A loop tryptophan stands out at this site on an SH3 domain-containing protein from Micromonospora, with a nanobody's framework and all three CDRs gathered around it. Every structure here is computed, and each outcome comes from comparing predicted interfaces, so nothing is measured.

Target: MLSLTAAPAHASWHAANVGGSGVNVRDCYHPTNPPWPGTSCRLQATLAPGTAVHVVCQYVGELVNGDTIWDYIVYPGGEGYAADYYLDTHTTWYRMPWVDECDY

Starting nanobody: EVQLVESGGGLVRAGGSLRLSCAASLRDPSYRILYMGWFRQDPGKEREFVAAIDMNGGSTSYPDSVKGRFTISKDNARNAVYLQMNNLKPEDTAVYYCAVQTINLRSRRVSNYWGQGTQVTVSS

Backbone model:
């Protein structure tokens, strides 16, 4: 009997905190609709150091201090993209294996 | 799949220079290179970012520890990058890994590739 290919594993959100510099959260559907997350996305909010967030998914975007990854986060006041460099994920350049890649 | 060819490492005295090279080859035209760069690592430690360049827009990034001494440059025709390392210090001793980040134009999936590493040793 042949096994069917298993469905993709359900991704889980990753708990993280905003680092010592704070972080800007951005709406990447406005005003420019850029091809990937970056500083041209509309500024939506600025989160203070230590703010608890959840990383829903990650995607490649504008290079920020050696980190090419941007996080789609949920925080107490909303959701949006933030440069991964400013979060305490401790990863750069590559998506965390247990976090989904965003459908950007 | 991406194949990487690294070169340029070696032994040099403090104050000296080395130039690292990394060339990437893509077999499948559905893929594009987004970023190339270098990380370095001592045994038992985490990889440290050294330099990166946007292969499309040309922007570069460096940590403070190498800024002003190291320069990354690219050759898009060869899908290659070069790291010019000047005024080398003993603390620059490490294995240097080329890093390549690609995107598949249809699926929009991103993939990472690492070189085998090249030793750079700076003697005092």
């Amino acid at each position: 009997m042949l096994s069917l290919t298993a469905a993709p594993a359900h991704a889980s959100w990753h708990a993280a905190n905003v680092g010592g510099s704070g972080v800007n959260v951005r709406d990447c559907y406005h005003p420019t609709n850029p091809p990937w997350p970056g500083t041209s996305c509309r500024l939506q909010a600025t989160l203070a150091p230590g703010t608890a967030v959840h990383v829903v998914c990650q995607y490649v975007g504008e290079l920020v201090n050696g980190d090419t990854i941007w996080d789609y986060i949920v925080y107490p006041g909303g959701e949006g993209y933030a440069a991964d460099y400013y979060l305490d994920t401790h990863t750069t350049w590559y998506r965390m294996p247990w976090v989904d890649e965003c459908d950007y | 799949e991406v194949q990487l060819v690294e070169s340029g490492g070696g032994l040099v005295r403090a104050g000296g220079s080395l130039r690292l090279s990394c060339a990437a080859s893509l077999r499948d035209p559905s893929y594009r290179i987004l970023y190339m760069g270098w990380f370095r690592q001592d045994p038992g430690k985490e990889r440290e970012f050294v330099a990166a360049i946007d292969m499309n827009g040309g922007s570069t990034s460096y940590p403070d520890s190498v800024k002003g001494r190291f320069t990354i440059s690219k050759d898009n025709a060869r899908n290659a990058v070069y790291l010019q390392m000047n005024n080398l210090k003993p603390e620059d001793t490490a294995v240097y890994y080329c890093a390549v980040q690609t995107i598949n134009l249809r699926s929009r999936r991103v993939s990472n590739y690492w070189g085998q590493g090249t030793q750079v040793t700076v003697s005092s």

Numbering runs sequentially along each chain, with no antibody scheme. The tryptophan is the target's W93, met by the binder's Y35, F39, A52, A99, Q101 and N112. Nearby, the binder's CDR1 covers the target's W36 and V60, CDR2 lies along L63 and G66, and CDR3 reaches Y59, Y94 and E101. Each trial edits the binder and is compared with the parent sequence, the best design up to that point.

Once R108W is introduced in CDR3, the predicted interaction with the target weakens. The arginine hydrogen-bonds to the target's Y59 through its backbone, and tryptophan keeps that bond. Elsewhere, the binder's W114 gains contact with the target's Y94, while its Y35 loses the target's W36. The large ring adds no contact of its own to offset the lost charge.

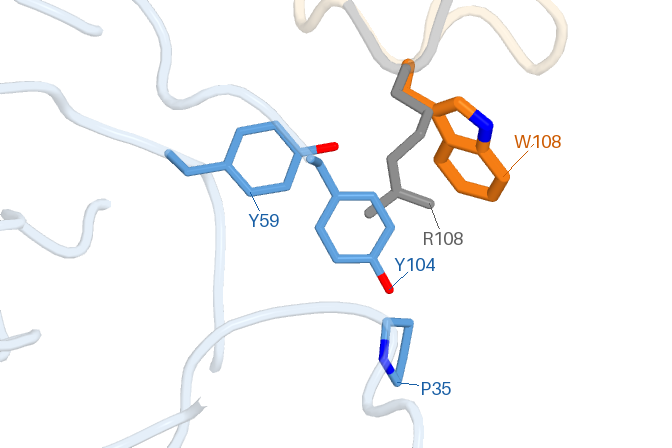
R108W near the target's P35, Y59 and Y104, with the old side chain gray, the new one orange and target residues blue. Dashes in these pictures mark polar contacts in a single prediction; the discussion ignores those that don't recur across predictions.

Applied to this binder, Y35W is predicted to be very detrimental. This CDR1 tyrosine nestles among the target's W36, V60, L63, T68 and W93 and hydrogen-bonds to the backbone of G61 and L63. With tryptophan, no reliable complex emerges, perhaps because the double ring is too large for so enclosed a space.

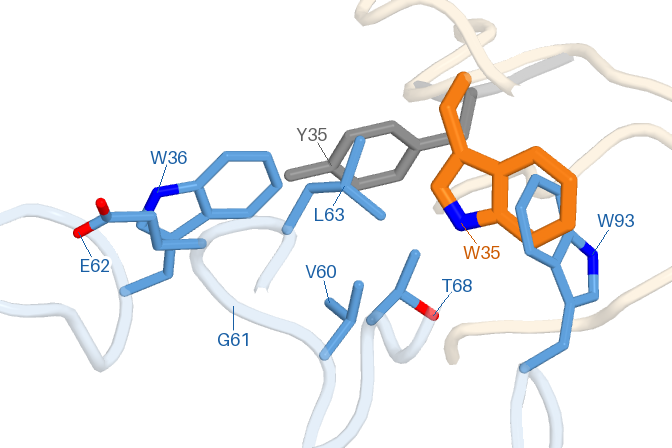
Y35W laid onto the parent's pose, among the target's W36, V60, G61, L63, T68 and W93.

The next trial is V100T, whose predicted binding is on par with the parent sequence's. Valine and the similarly shaped threonine both just graze the target's W93, so the new hydroxyl has little to act on. The binder's N112 shifts its hydrogen bond to the backbone of W93. The edit is not kept.

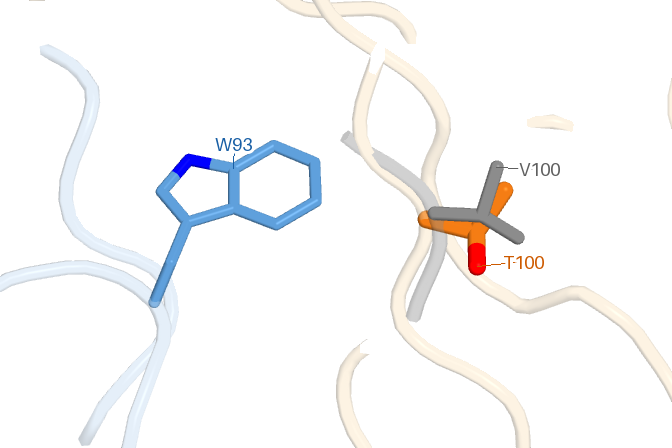
V100T beside the target's W93.

The R108S variant's modelled grip is looser than before. The backbone bond to the target's Y59 survives, while the binder's Y35 again loses the target's W36. Since a small polar residue and a bulky aromatic one both fall short, size alone seems an unlikely explanation.

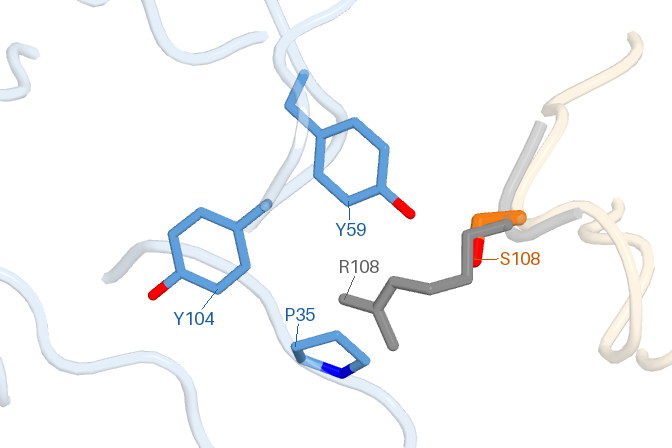
R108S near the target's P35, Y59 and Y104.

Predicted binding after R108N is weaker. Asparagine holds the same backbone bond to the target's Y59 and nothing else shifts, so the contacts do not explain the loss. Arginine's charge may act at a distance, since the target's acidic E101 and D103 lie at this end of the site.

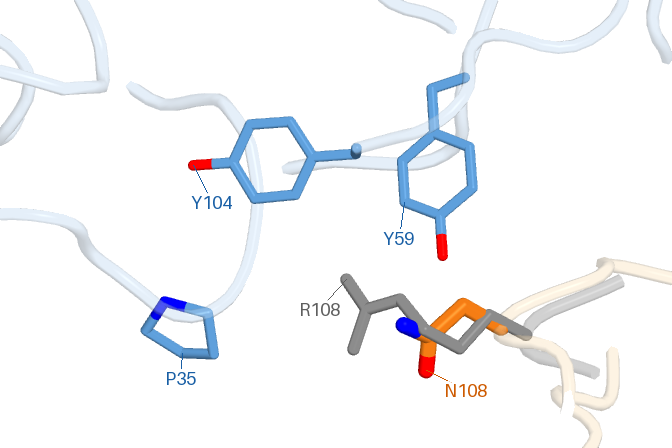
R108N with the target's P35, Y59 and Y104.

D54T, in CDR2, classes as affinity-reducing in the prediction. The aspartate only brushes the target's W36, and threonine makes no consistent contact at all. That seems too little to account for the result; the aspartate may instead help shape its own loop, as it often does in turns.

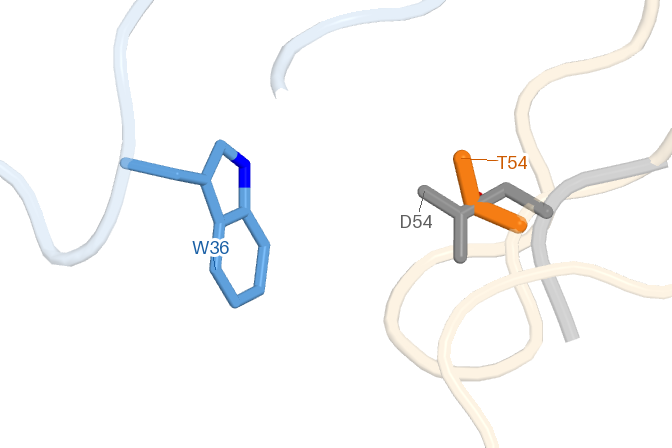
D54T near the target's W36.

With Y35M in place, the predicted interaction weakens sharply. The tyrosine's broad contact with the target, from W36 to W93, gives way to an uncertain docking. Methionine is hydrophobic but slim and flexible, which suggests that hydrophobicity alone cannot replace a rigid, flat ring.

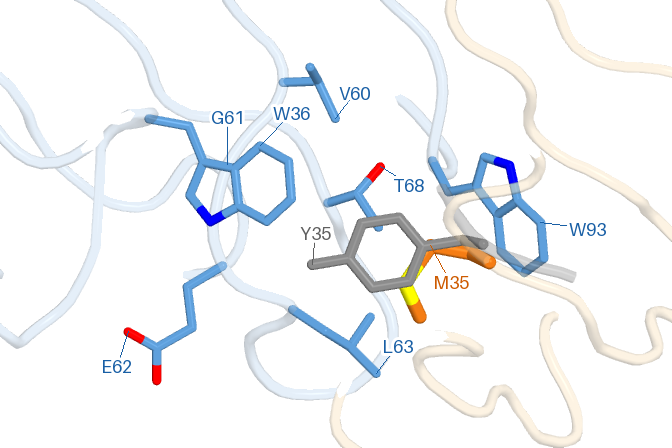
Y35M among the target's W36, V60, G61, L63, T68 and W93.

Y35R is expected to be detrimental to binding. Arginine still lies against the target's W36, L63, T68 and W93 and bonds to the backbone of G61. It gives up V60 and the bond to L63, and the binder's L34 also loses V60. Its flat guanidinium may partly mimic a ring, while placing a charge in largely nonpolar surroundings.

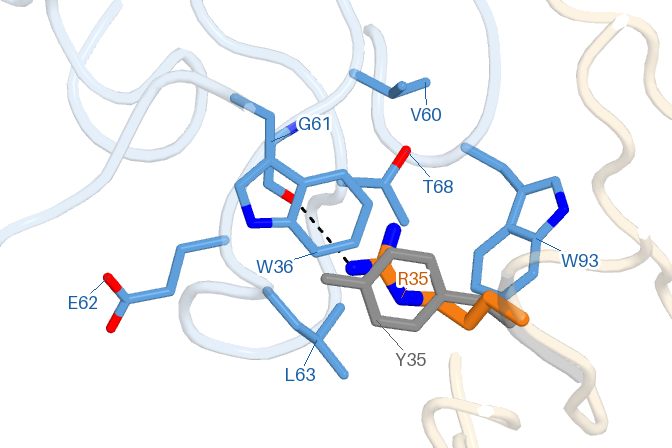
Y35R surrounded by the target's W36, V60, G61, L63, T68 and W93.

For S61D, computed binding is level with that of the parent sequence. The CDR2 serine rests against the target's L63 and hydrogen-bonds to the backbone of G66. Aspartate keeps both and adds contact with N65, including a bond to its backbone. The cost of partly burying a carboxylate may cancel that gain, and serine stays.

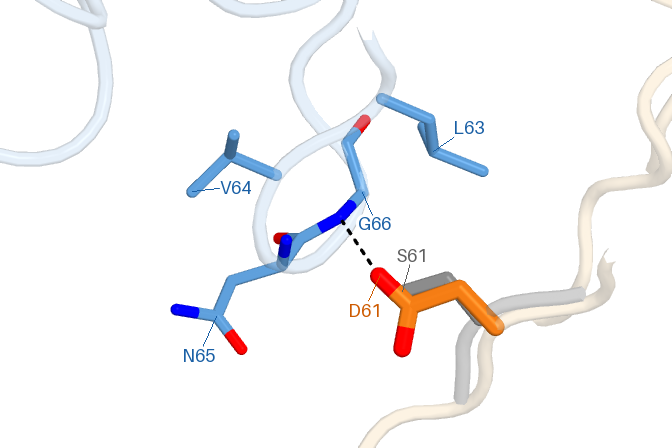
S61D along the target's L63, V64, N65 and G66.

The R108G variant is predicted to hold the target more loosely. Even glycine keeps the backbone bond to the target's Y59, and the binder's N112 merely moves its bond to the backbone of W93. The loss presumably reflects the missing arginine side chain, perhaps with added loop flexibility.

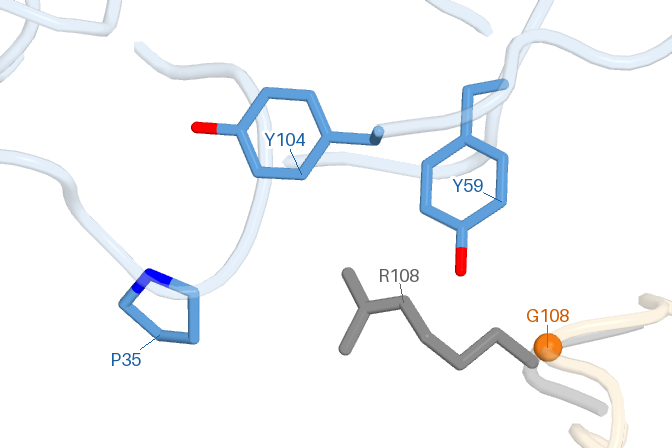
R108G beside the target's P35, Y59 and Y104.

Binding after D54R is predicted to be much weaker. Where the aspartate lightly touches the target's W36, a long, oppositely charged side chain leaves the nanobody without a dependable placement. Together with the threonine result, this suggests a structural or electrostatic role for the aspartate that its direct contacts do not reveal.

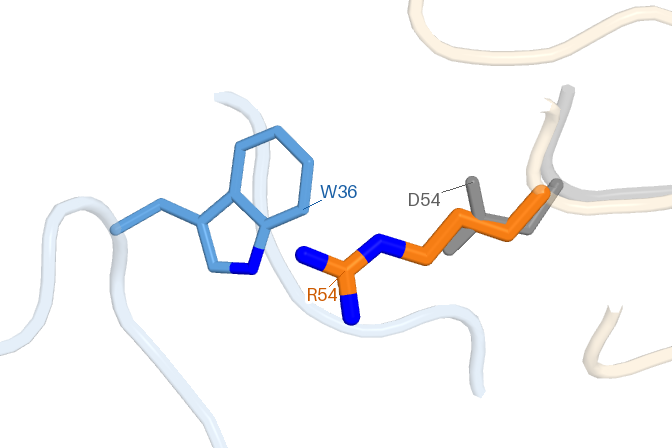
D54R near the target's W36.

S61T falls among the edits that reduce predicted affinity. Threonine retains serine's contact with the target's L63 and its bond to the G66 backbone, and it also touches N65. No lost contact explains the decline, though the branched side chain may sit awkwardly against this loop.

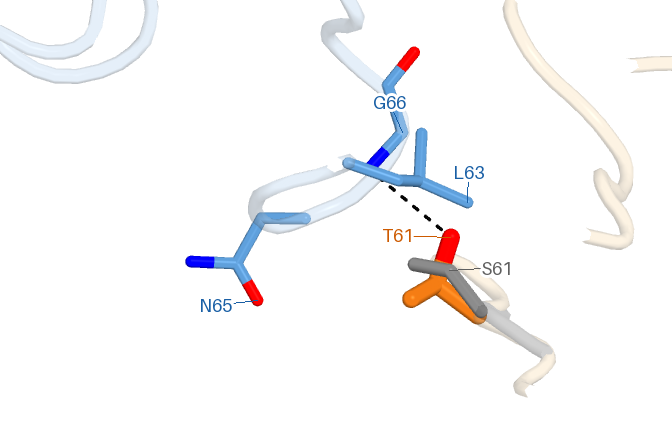
S61T against the target's L63, N65 and G66.

Once R108V is made, the modelled interaction weakens. No trustworthy arrangement of the complex is found, so the fate of the backbone bond to the target's Y59 is unknown. Valine may constrain CDR3 unfavorably, and like the other replacements it removes the positive charge.

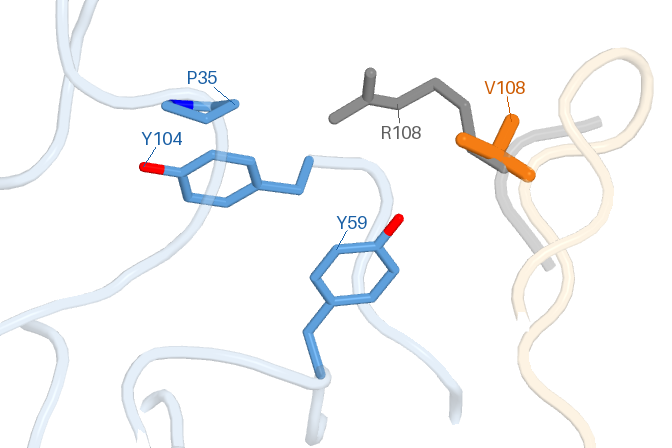
R108V near the target's P35, Y59 and Y104.

In CDR1, L34G is predicted to harm binding. Leucine covers the target's W36 and V60, whereas glycine barely reaches W36. The binder's I103 picks up contact with W36, and its W114 touches and hydrogen-bonds to the target's Y94. These gains apparently do not repay the loss of leucine's nonpolar surface.

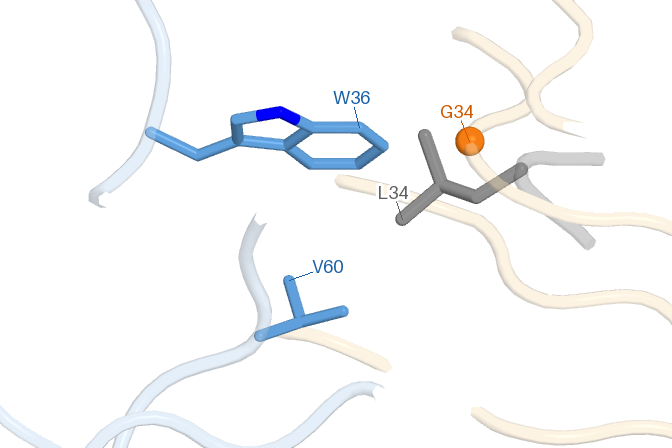
L34G beside the target's W36 and V60.

Next is S61Q, whose predicted binding is weaker than the parent sequence's. Glutamine extends the serine's contacts, bonding to the target backbone at L63, N65 and G66 and touching L63 and N65. However, the binder's N112 loses its bond to the target's W93. Accommodating the longer side chain may shift the fit elsewhere.

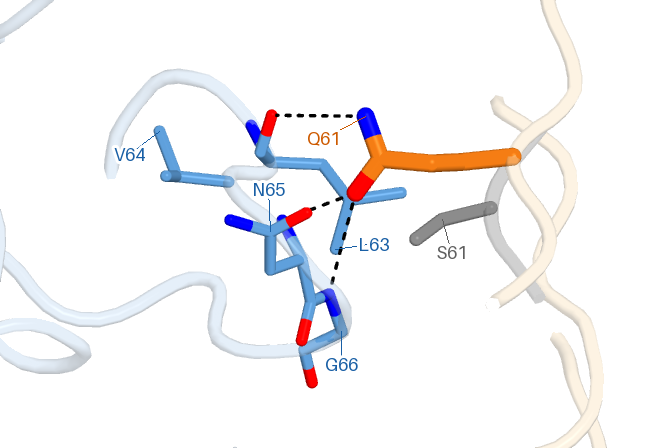
S61Q along the target's L63, V64, N65 and G66.

The V110T variant's computed grip is tighter than before. In CDR3, valine sits against the target's V60 and bonds through its backbone to the target's E101. Threonine preserves both, and its hydroxyl allows a further hydrogen bond to E101. The same branched shape now suits both a nonpolar and an acidic neighbor, which probably explains the gain. This variant becomes the parent sequence.

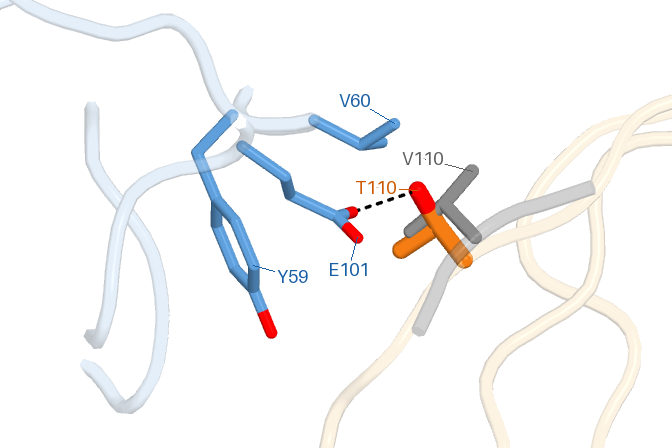
V110T with the target's Y59, V60 and E101.

Predicted binding after N112H is about the same. This CDR3 asparagine hydrogen-bonds to the target's W93 and leans on Y94; histidine keeps only the Y94 contact. Either the bond is worth little or the ring compensates for it. The edit is not carried forward.

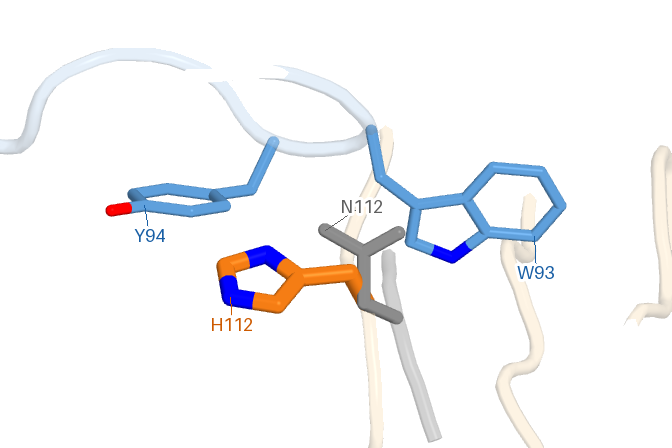
N112H beside the target's W93 and Y94.

Y35F comes out as roughly affinity-neutral in the prediction. Phenylalanine keeps the ring contacts with the target's W36, V60, L63, T68 and W93 but loses the bonds to the G61 and L63 backbone. Set beside tryptophan, methionine and arginine, this suggests that the six-membered ring matters more than the hydroxyl. The parent sequence keeps its tyrosine.

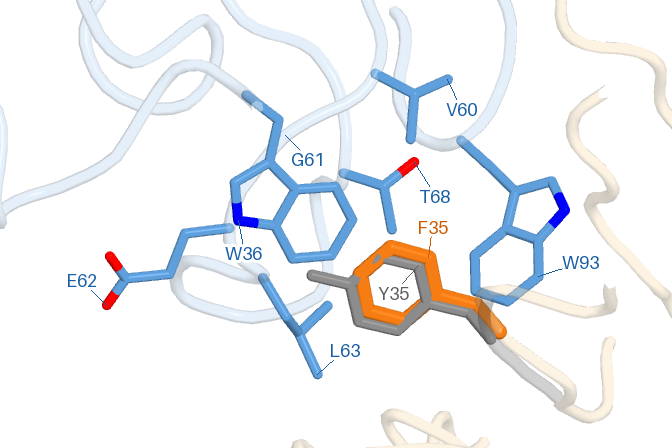
Y35F among the target's W36, V60, G61, L63, T68 and W93.

When N112L is introduced, the predicted interaction strengthens greatly. Leucine gives up the asparagine's hydrogen bond to the target's W93 and lies against both W93 and Y94, while the binder's W114 loses a contact with W93. A nonpolar side chain probably suits this aromatic pair better than an amide that must shed water. Histidine, which also drops the bond, makes no such contact with W93. The edit is kept.

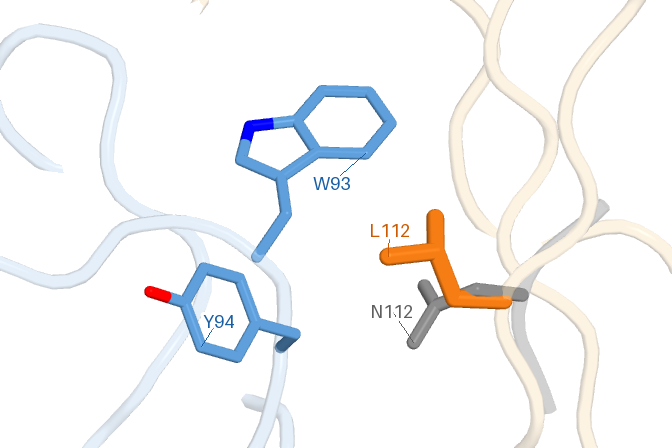
N112L against the target's W93 and Y94.

The best design overall is V110T+N112L, with a confidently modelled interface and predicted binding far better than at the start.

Final nanobody: EVQLVESGGGLVRAGGSLRLSCAASLRDPSYRILYMGWFRQDPGKEREFVAAIDMNGGSTSYPDSVKGRFTISKDNARNAVYLQMNNLKPEDTAVYYCAVQTINLRSRRTSLYWGQGTQVTVSS

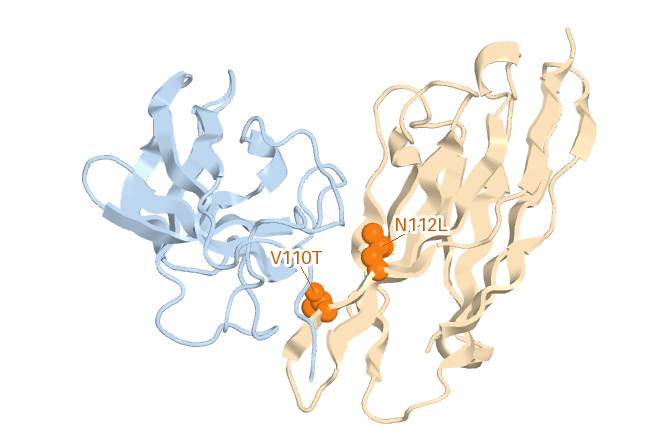
The whole final complex, with the target pale blue, the binder pale orange and the side chains changed by V110T+N112L as orange spheres.

The predictions favor a binder that covers the target's W93 and Y94 with nonpolar surface, using leucine at 112 alongside F39, A52 and A99, while the binder's Q101 supplies hydrogen bonds to the target's T68 and W93 backbone. Binder position 35 calls for tyrosine or phenylalanine, with L34 beside it over the target's W36 and V60. At the acidic edge, threonine at binder position 110 serves both the target's V60 and E101, and the binder's R109 forms salt bridges with the target's E101 and D103.

They also favor keeping the binder's R108 and D54, despite their sparse contacts, and serine or aspartate at 61; position 100 tolerates valine or threonine. The changes to avoid are tryptophan, methionine or arginine at 35, glycine at 34, and threonine or glutamine at 61. Extra hydrogen bonds alone do not ensure better predicted binding: both retained edits match a side chain to the target residues it already touches.